Client: Which surface of the target, 3-dehydroquinate dehydratase from Rhodanobacteraceae, does this 66-residue minibinder cover?

Target: MSIVIIQGPHAQQPHAASLAGGELHPNLQQLAAAAGRTLELFRCNGLCDFVACVRSMKRRSSEFMLLDPGELGPEATAHPEAGLSDALDDIATPYVEVHEDASTELGVPPGQHHAPVATVIINGDLGSSYRIGLGIALRRLRDDDLASRAA

Starting binder: HKRSLEEVAKEMVEILRDYGEKAEILDEKEGELKVTNPDTGKEIYQKLTENNYTVYSDDFKIRFAP

A model of the two together, with the target as the first chain:
């Protein structure tokens, strides 16, 4: 049972949101593990790579996705031909967007399929955005588990 | 997604409290929330609606899908 994090580049440093101990903050790994989930991190350096990573969710059994577009957010808005909106519409995996600044927020087209479950922007604190976004994902998975047992 | 406005309001309050804000529900039926910044004491009053599940301030923005 896994949650996938797809991470774009950040202006201050490559992987500025990367965390000690192997790419993610240990508190995030601990939160997921307490709910019986593992975190998988995919770092993307460009928009095409990011879109390909999103599309790969069709072939994965991952339950949830966190999107951290970073510098790719404005790039995706400026280049709709890269297909990020279509890729997000094509997958069934629910997702949360996380940002440290509203400027990287993805525009979600008005559509019938996929808005993010939530968008979390804690200004200047990407780590808190990740923690809150993961918390939202885990609450939704807990609720789905409970609904399944009630059936 | 068949969540009621009351369910969304409760989740939003829990999320805001996890972030460290003082959040409370003023009216579950109308989706009215009060959020207080514990450092400045600044109060924000937000009303969630079917089409707008957003709470924001100078420091953050959290939006749920409808």
């Amino acid at each position: 049972m896994s949650i996938v994090i797809i991470q774009g580049p950040h202006a201050q440093q490559p992987h500025a949101a990367s965390l000690a101990g192997g790419e993610l903050h240990p508190n995030l790994q601990q939160l997921a593990a307490a709910a019986g989930r593992t975190l998988e991190l995919f770092r993307c350096n460009g928009l095409c790579d990011f879109v390909a990573c999103v599309r790969s969710m069709k072939r994965r059994s991952s339950e949830f996705m966190l999107l951290d577009p970073g510098e790719l957010g404005p790039e995706a808005t400026a280049h709709p031909e890269a297909g990020l909106s279509d890729a997000l519409d094509d997958i069934a995996t629910p997702y949360v967007e996380v940002h440290e600044d509203a400027s990287t927020e993805l525009g979600v087209p008005p559509g019938q399929h996929h808005a993010p479950v939530a968008t979390v922007i804690i200004n200047g604190d990407l780590g808190s955005s990740y923690r809150i976004g993961l918390g939202i994902a885990l609450r939704r998975l807990r609720d789905d588990d409970l609904a399944s047992r009630a059936a | 997604h068949k969540r009621s406005l009351e369910e969304v309001a409760k989740e939003m309050v829990e999320i805001l409290r996890d972030y460290g804000e003082k959040a409370e529900i003023l009216d579950e039926k109308e989706g009215e929330l009060k959020v207080t910044n514990p450092d400045t004491g600044k109060e924000i009053y937000q009303k969630l609606t079917e089409n707008n599940y957003t709470v924001y301030s100078d420091d953050f923005k959290i939006r749920f899908a409808p």

Consultant: It covers a strand and its flanking loops, Val117 to Asn123, nearby Glu105, and a helix bearing isoleucines and arginines. One binder strand pairs with the target's strand, while the binder's first helix meets the target's helix. All structures and binding effects here are computed judgments from a predicted interface, not measurements.

Client: What does valine in place of the binder's Leu26 do?

Consultant: It is predicted to be very harmful. Neither residue, in the first strand, steadily touches the target. Binder Arg63 loses a hydrogen bond to target Thr119, suggesting an indirect effect through the fold.

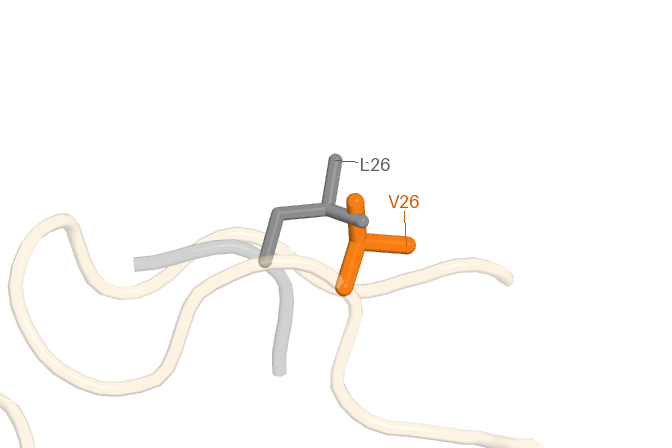
Valine (orange) in place of Leu26 (gray), with no target residue (blue when present) close enough to draw. In every panel, a dashed line is a polar contact in that particular model; the text counts only contacts that most of the models share.

Client: And tyrosine in place of Phe64?

Consultant: That variant is expected to be a weaker binder. Both rings reach from the pairing strand to target Ala118 and Ile136, so the added hydroxyl may be unwelcome on this nonpolar patch.

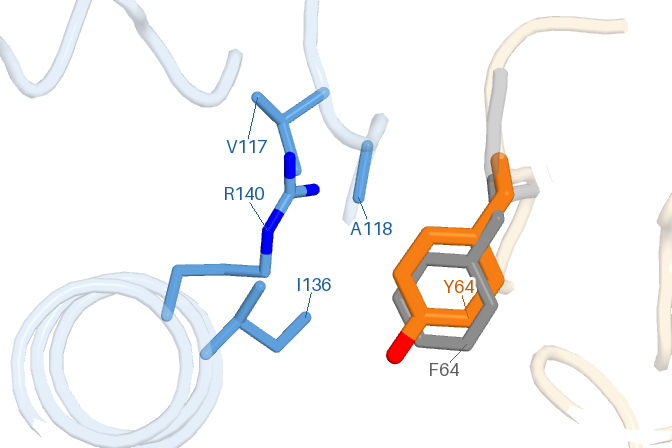
Tyrosine in place of Phe64, beside target Val117, Ala118, Ile136 and Arg140.

Client: Methionine in place of Asp18?

Consultant: A much weaker binder is expected. This helix aspartate forms a salt bridge with target Arg139 and a backbone hydrogen bond with Arg131. Uncharged methionine makes neither and only grazes Gly135.

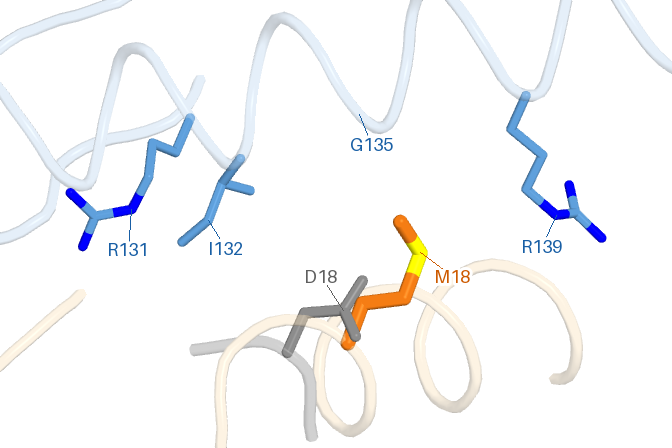
Methionine in place of Asp18, near target Arg131, Gly135 and Arg139.

Client: What about phenylalanine in place of Ile15?

Consultant: It is predicted to be very harmful. Isoleucine, in the binder's helix, rests against target Ile136 and Arg139. The variant cannot be placed reliably, perhaps because the ring fits poorly between the helices.

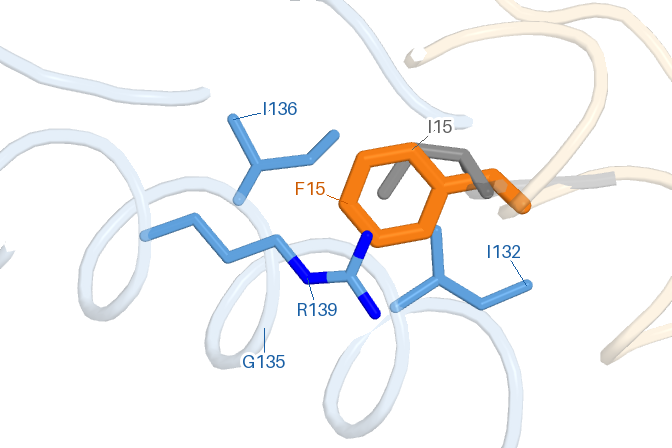
Phenylalanine in place of Ile15, with target Ile132, Ile136 and Arg139.

Client: Aspartate in place of Glu14, with asparagine in place of Asp58?

Consultant: Together they are predicted to be harmful. The shorter acid at helix position 14 loses the salt bridge to target Arg139, while loop position 58 keeps its backbone hydrogen bond to Asn123. Neither replacement can be blamed alone.

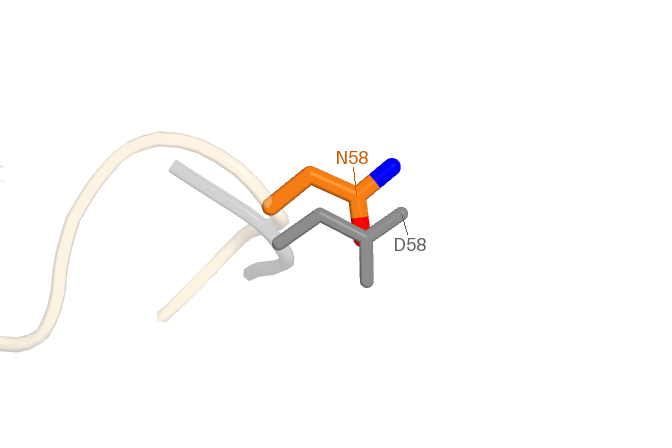
Asparagine in place of Asp58, with no target residue close enough to draw.

Client: Glycine in place of Asp58, with methionine in place of Lys61?

Consultant: This is expected to be a far weaker binder, and its position on the target is uncertain. Asp58 normally bonds to target Asn123, and Lys61, on the pairing strand, forms a salt bridge with Glu105. Lost charge or a looser loop could be responsible.

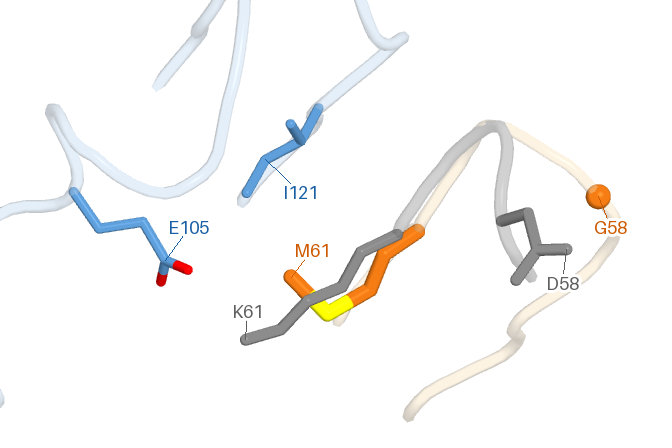
Methionine in place of Lys61 and glycine in place of Asp58, with target Glu105 and Ile121.

Client: Tyrosine in place of Arg3, with leucine in place of Arg63?

Consultant: The pair is predicted to be very harmful. Loop residue Tyr3 removes a like charge near target Arg140 and meets Val117. On the pairing strand, however, Leu63 gives up the salt bridge to target Glu105 and the side-chain hydrogen bond to Thr119. Other contacts shift too, obscuring the cause.

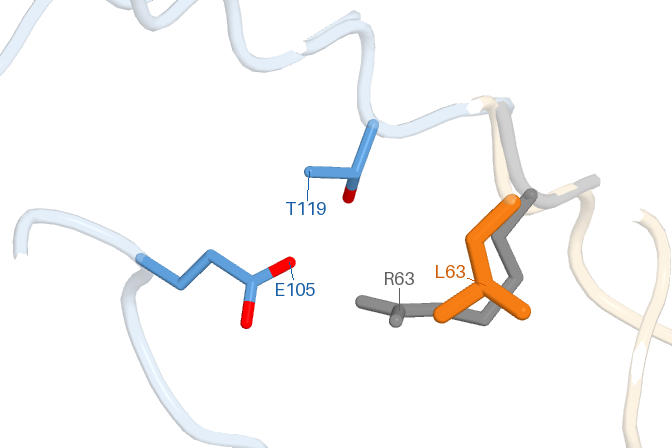
Leucine in place of Arg63, beside target Glu105 and Thr119.

Client: Asparagine in place of His1, with leucine in place of Glu14?

Consultant: This variant is expected to be a stronger binder and becomes the current lead. Neither new residue steadily touches the target, and position 14 loses its salt bridge to target Arg139. But binder Glu11 takes up that arginine, Asp18 bridges to target Arg131, and Ile15 reaches target Ile132. That rearrangement may explain the gain, though neither replacement earns sole credit.

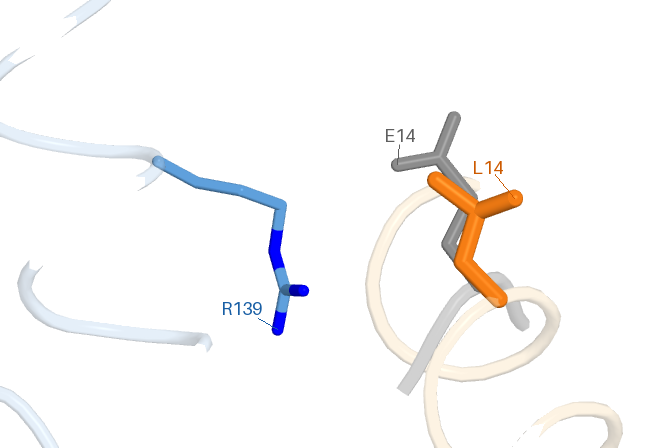
Leucine in place of Glu14, near target Arg139.

Client: On that lead, isoleucine in place of Tyr19?

Consultant: It is predicted to be very harmful. The helix tyrosine spans target Ile122 and Ile132, and without it no dependable bound arrangement emerges. A smaller, branched side chain may fill that space less well.

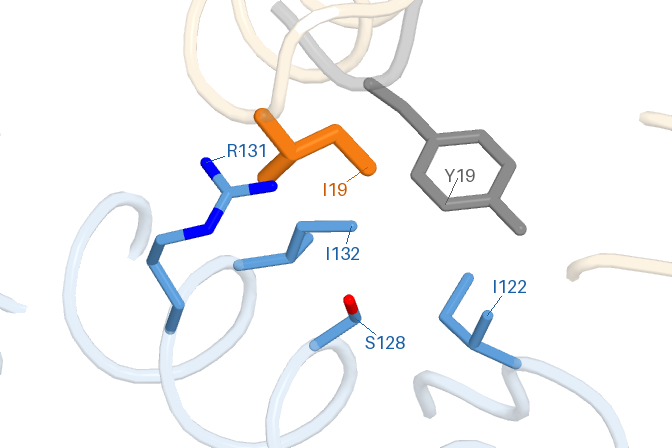
Isoleucine in place of Tyr19, overlaid on the earlier design's pose, with target Ile122, Arg131 and Ile132.

Client: Arginine in place of Lys61?

Consultant: A weaker binder is expected. Arginine keeps the salt bridge to target Glu105 and the backbone pairing with Ile121, but no longer lies against that isoleucine. Lysine's fit seems to matter alongside its charge.

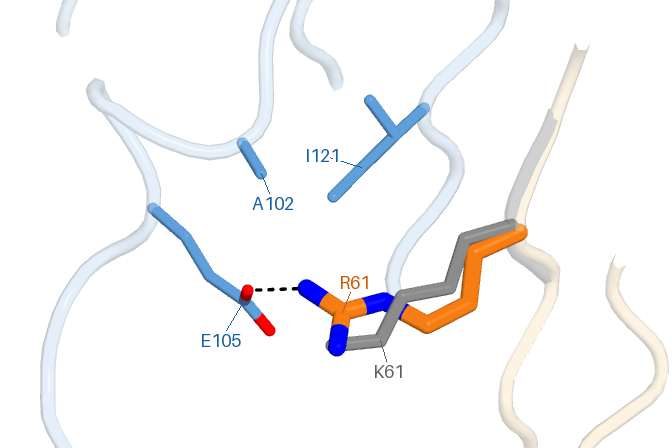
Arginine in place of Lys61, beside target Ala102, Glu105 and Ile121.

Client: How about tyrosine in place of Phe60?

Consultant: It is predicted to be harmless but no better, so the current lead stays. Either ring on the pairing strand covers target Ile122, apparently with room for the hydroxyl.

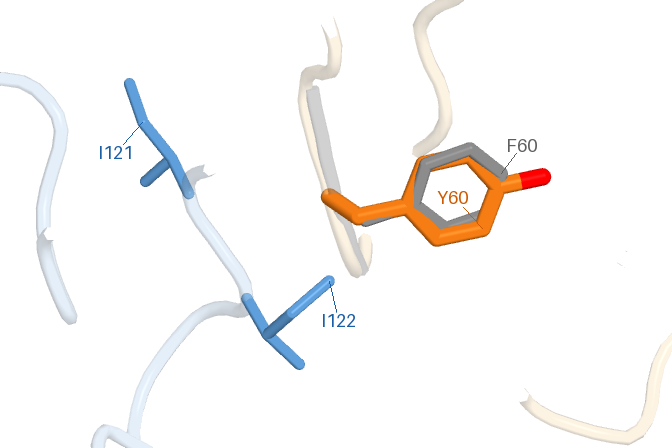
Tyrosine in place of Phe60, beside target Ile121 and Ile122.

Client: Aspartate in place of Arg63?

Consultant: That is expected to be a much weaker binder. Backbone pairing with target Thr119 survives, but the side-chain bonds to Thr119 and Glu105 vanish. The new acid may also repel that glutamate.

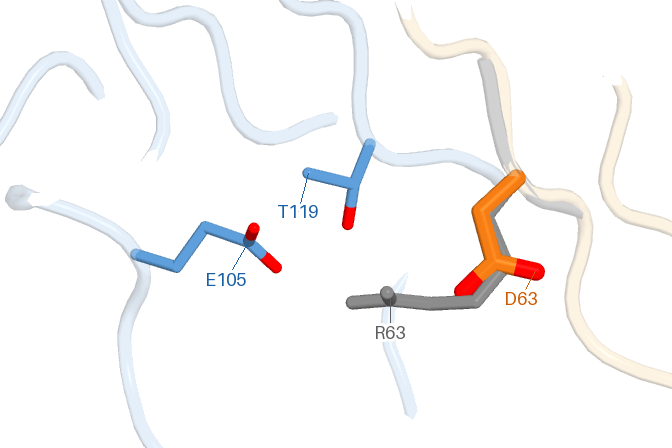
Aspartate in place of Arg63, near target Glu105 and Thr119.

Client: And tryptophan in place of Arg63?

Consultant: It too is predicted to be very harmful. The ring lies against target Val108, Pro116 and Thr119, which apparently cannot make up for arginine's salt bridge and hydrogen bond.

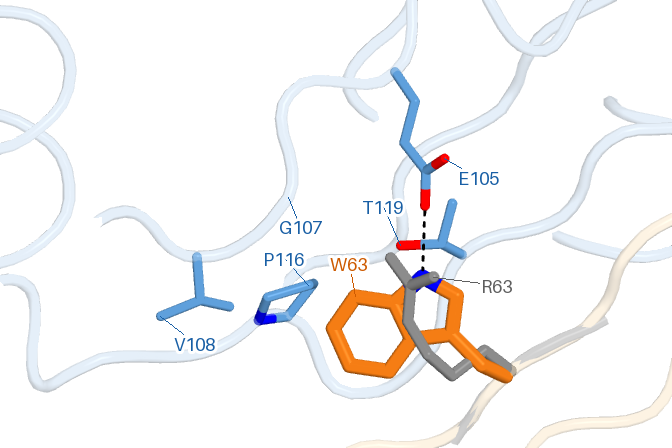
Tryptophan in place of Arg63, among target Glu105, Val108, Pro116 and Thr119.

Client: Tyrosine in place of Ile15?

Consultant: The variant is expected to be a weaker binder. Tyrosine keeps contact with target Ile132 and Ile136 and adds a hydrogen bond to Gly135's backbone. Its bulk may shift the helix, since binder Glu11 now sits near the like-charged target Asp143.

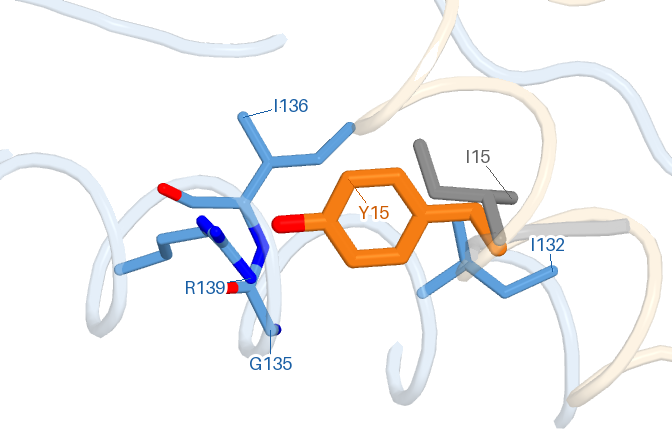
Tyrosine in place of Ile15, beside target Ile132, Gly135 and Ile136.

Client: Leucine in place of Phe64?

Consultant: This replacement is predicted to be helpful and joins the current lead. The ring rests on target Ala118 and Ile136, whereas leucine only brushes Val117 and Ala118. The smaller residue may let others settle: binder Asp18 gains bonds to target Arg131 and Arg139, and Arg63 nestles against target Thr119, although binder Glu11 and Ile15 lose some contacts.

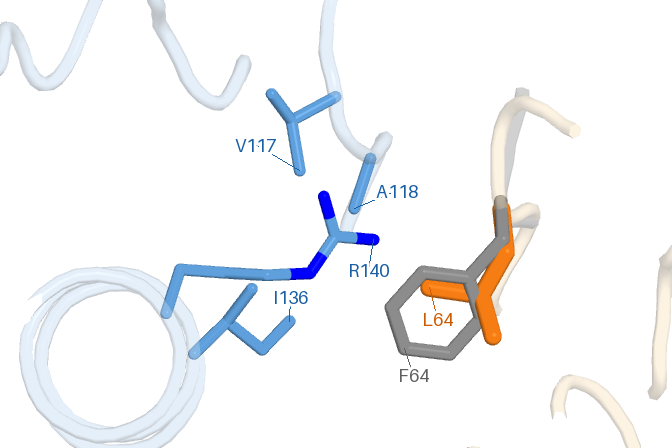
Leucine in place of Phe64, near target Val117, Ala118 and Ile136.

Client: Asparagine in place of Ile15?

Consultant: It is predicted to be harmful. Asparagine still touches target Ile136 and adds a hydrogen bond to Arg139, but burying a polar amide may cost more than that returns.

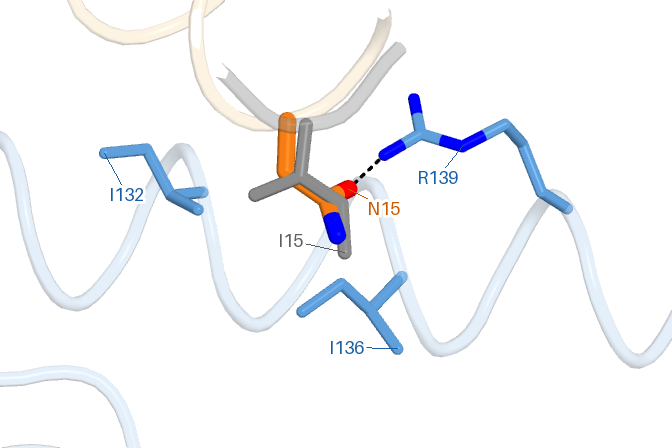
Asparagine in place of Ile15, with target Ile132, Ile136 and Arg139.

Client: Alanine in place of Ile15, with isoleucine in place of Tyr19?

Consultant: A far weaker binder is expected. Ala15 loses target Ile136, and binder Glu11 loses its bridge to Arg140. Ile19 still meets target Ile122 and Ile132, though its earlier result alone makes it the likelier cause.

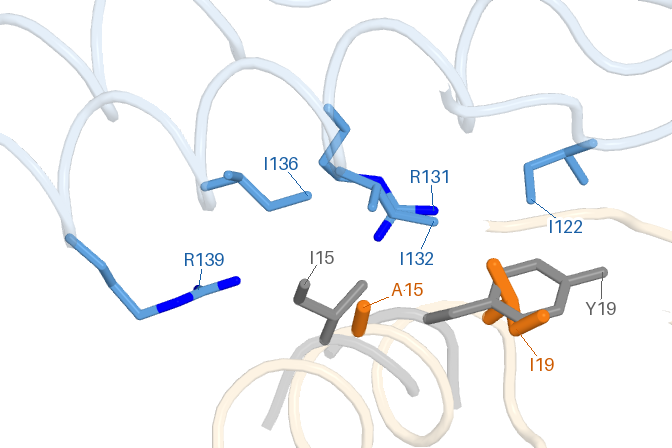
Isoleucine in place of Tyr19 and alanine in place of Ile15, with target Ile122, Ile132 and Ile136.

Client: Leucine in place of Arg63, with methionine in place of Leu64?

Consultant: Together they are predicted to be very harmful. Methionine skims target Val117 and Ala118 as leucine does, while Leu63 loses the side-chain bonds to target Glu105 and Thr119. That loss probably dominates, given the other variants at position 63.

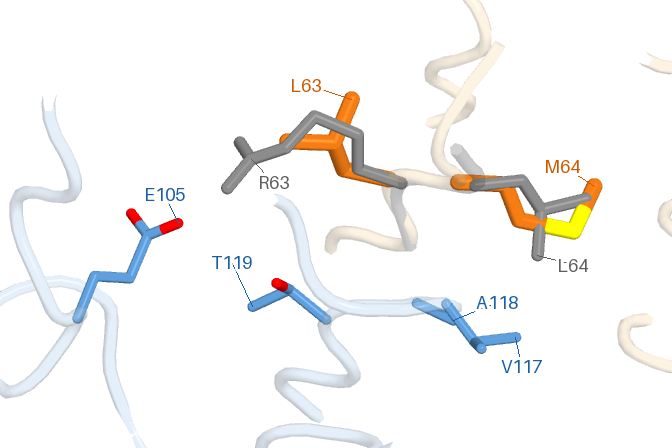
Leucine in place of Arg63 and methionine in place of Leu64, with target Glu105, Val117, Ala118 and Thr119.

Client: Alanine in place of Ile15, by itself?

Consultant: It is predicted to be harmless, with no real gain, so the current lead stays. Alanine still touches target Ile136, and binder Glu11 moves from target Arg140 to Arg139 and Ile136, perhaps compensating. Binder Arg63 loses its salt bridge and side-chain hydrogen bond, so the contacts do not fully explain the tolerance.

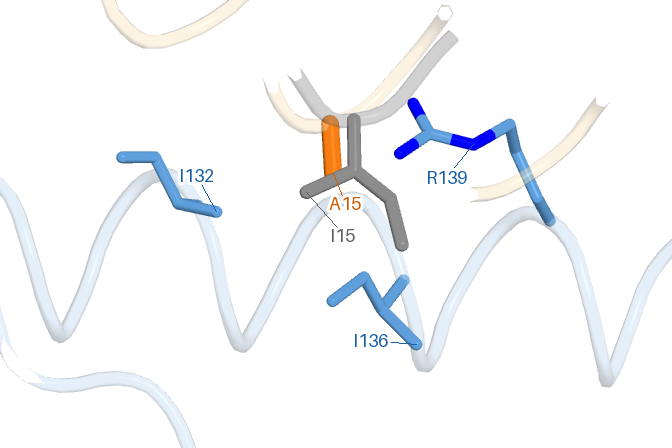
Alanine in place of Ile15, beside target Ile132, Ile136 and Arg139.

Client: Which design comes out best?

Consultant: The one with asparagine in place of His1 and leucine in place of both Glu14 and Phe64. Its interface is modelled with confidence, and it is expected to be a far stronger binder than the start.

Final binder: NKRSLEEVAKEMVLILRDYGEKAEILDEKEGELKVTNPDTGKEIYQKLTENNYTVYSDDFKIRLAP

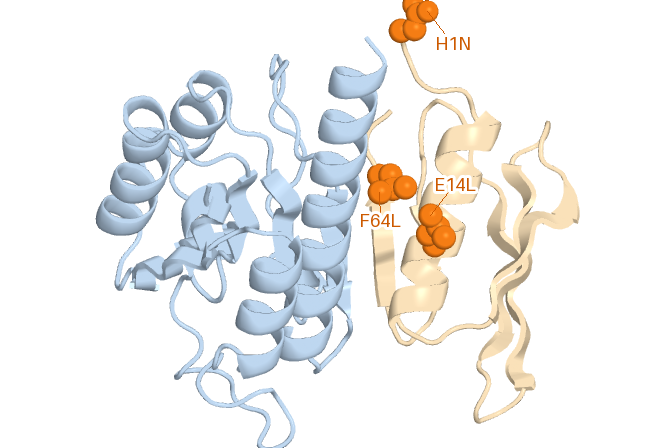
The final complex, with the target pale blue, the binder pale orange and the changed side chains as orange spheres.

Client: So what does this target want from a binder?

Consultant: The predictions favor a strand paired with the target's backbone, carrying Lys61 and Arg63 toward target Glu105. They also favor a helix offering acids, Glu11 and Asp18, to the target's arginines. Aromatic rings suit the patch around target Ile122 and Ile132: tyrosine at binder position 19, and phenylalanine or tyrosine at 60. Position 15 prefers a nonpolar side chain of modest size, isoleucine or alanine, and 64 prefers leucine to a ring.

They argue against rings or asparagine at 15, methionine at 18, isoleucine at 19, arginine at 61, and acidic or hydrophobic residues at 63. They also favor keeping Leu26, even though it makes no steady contact with the target.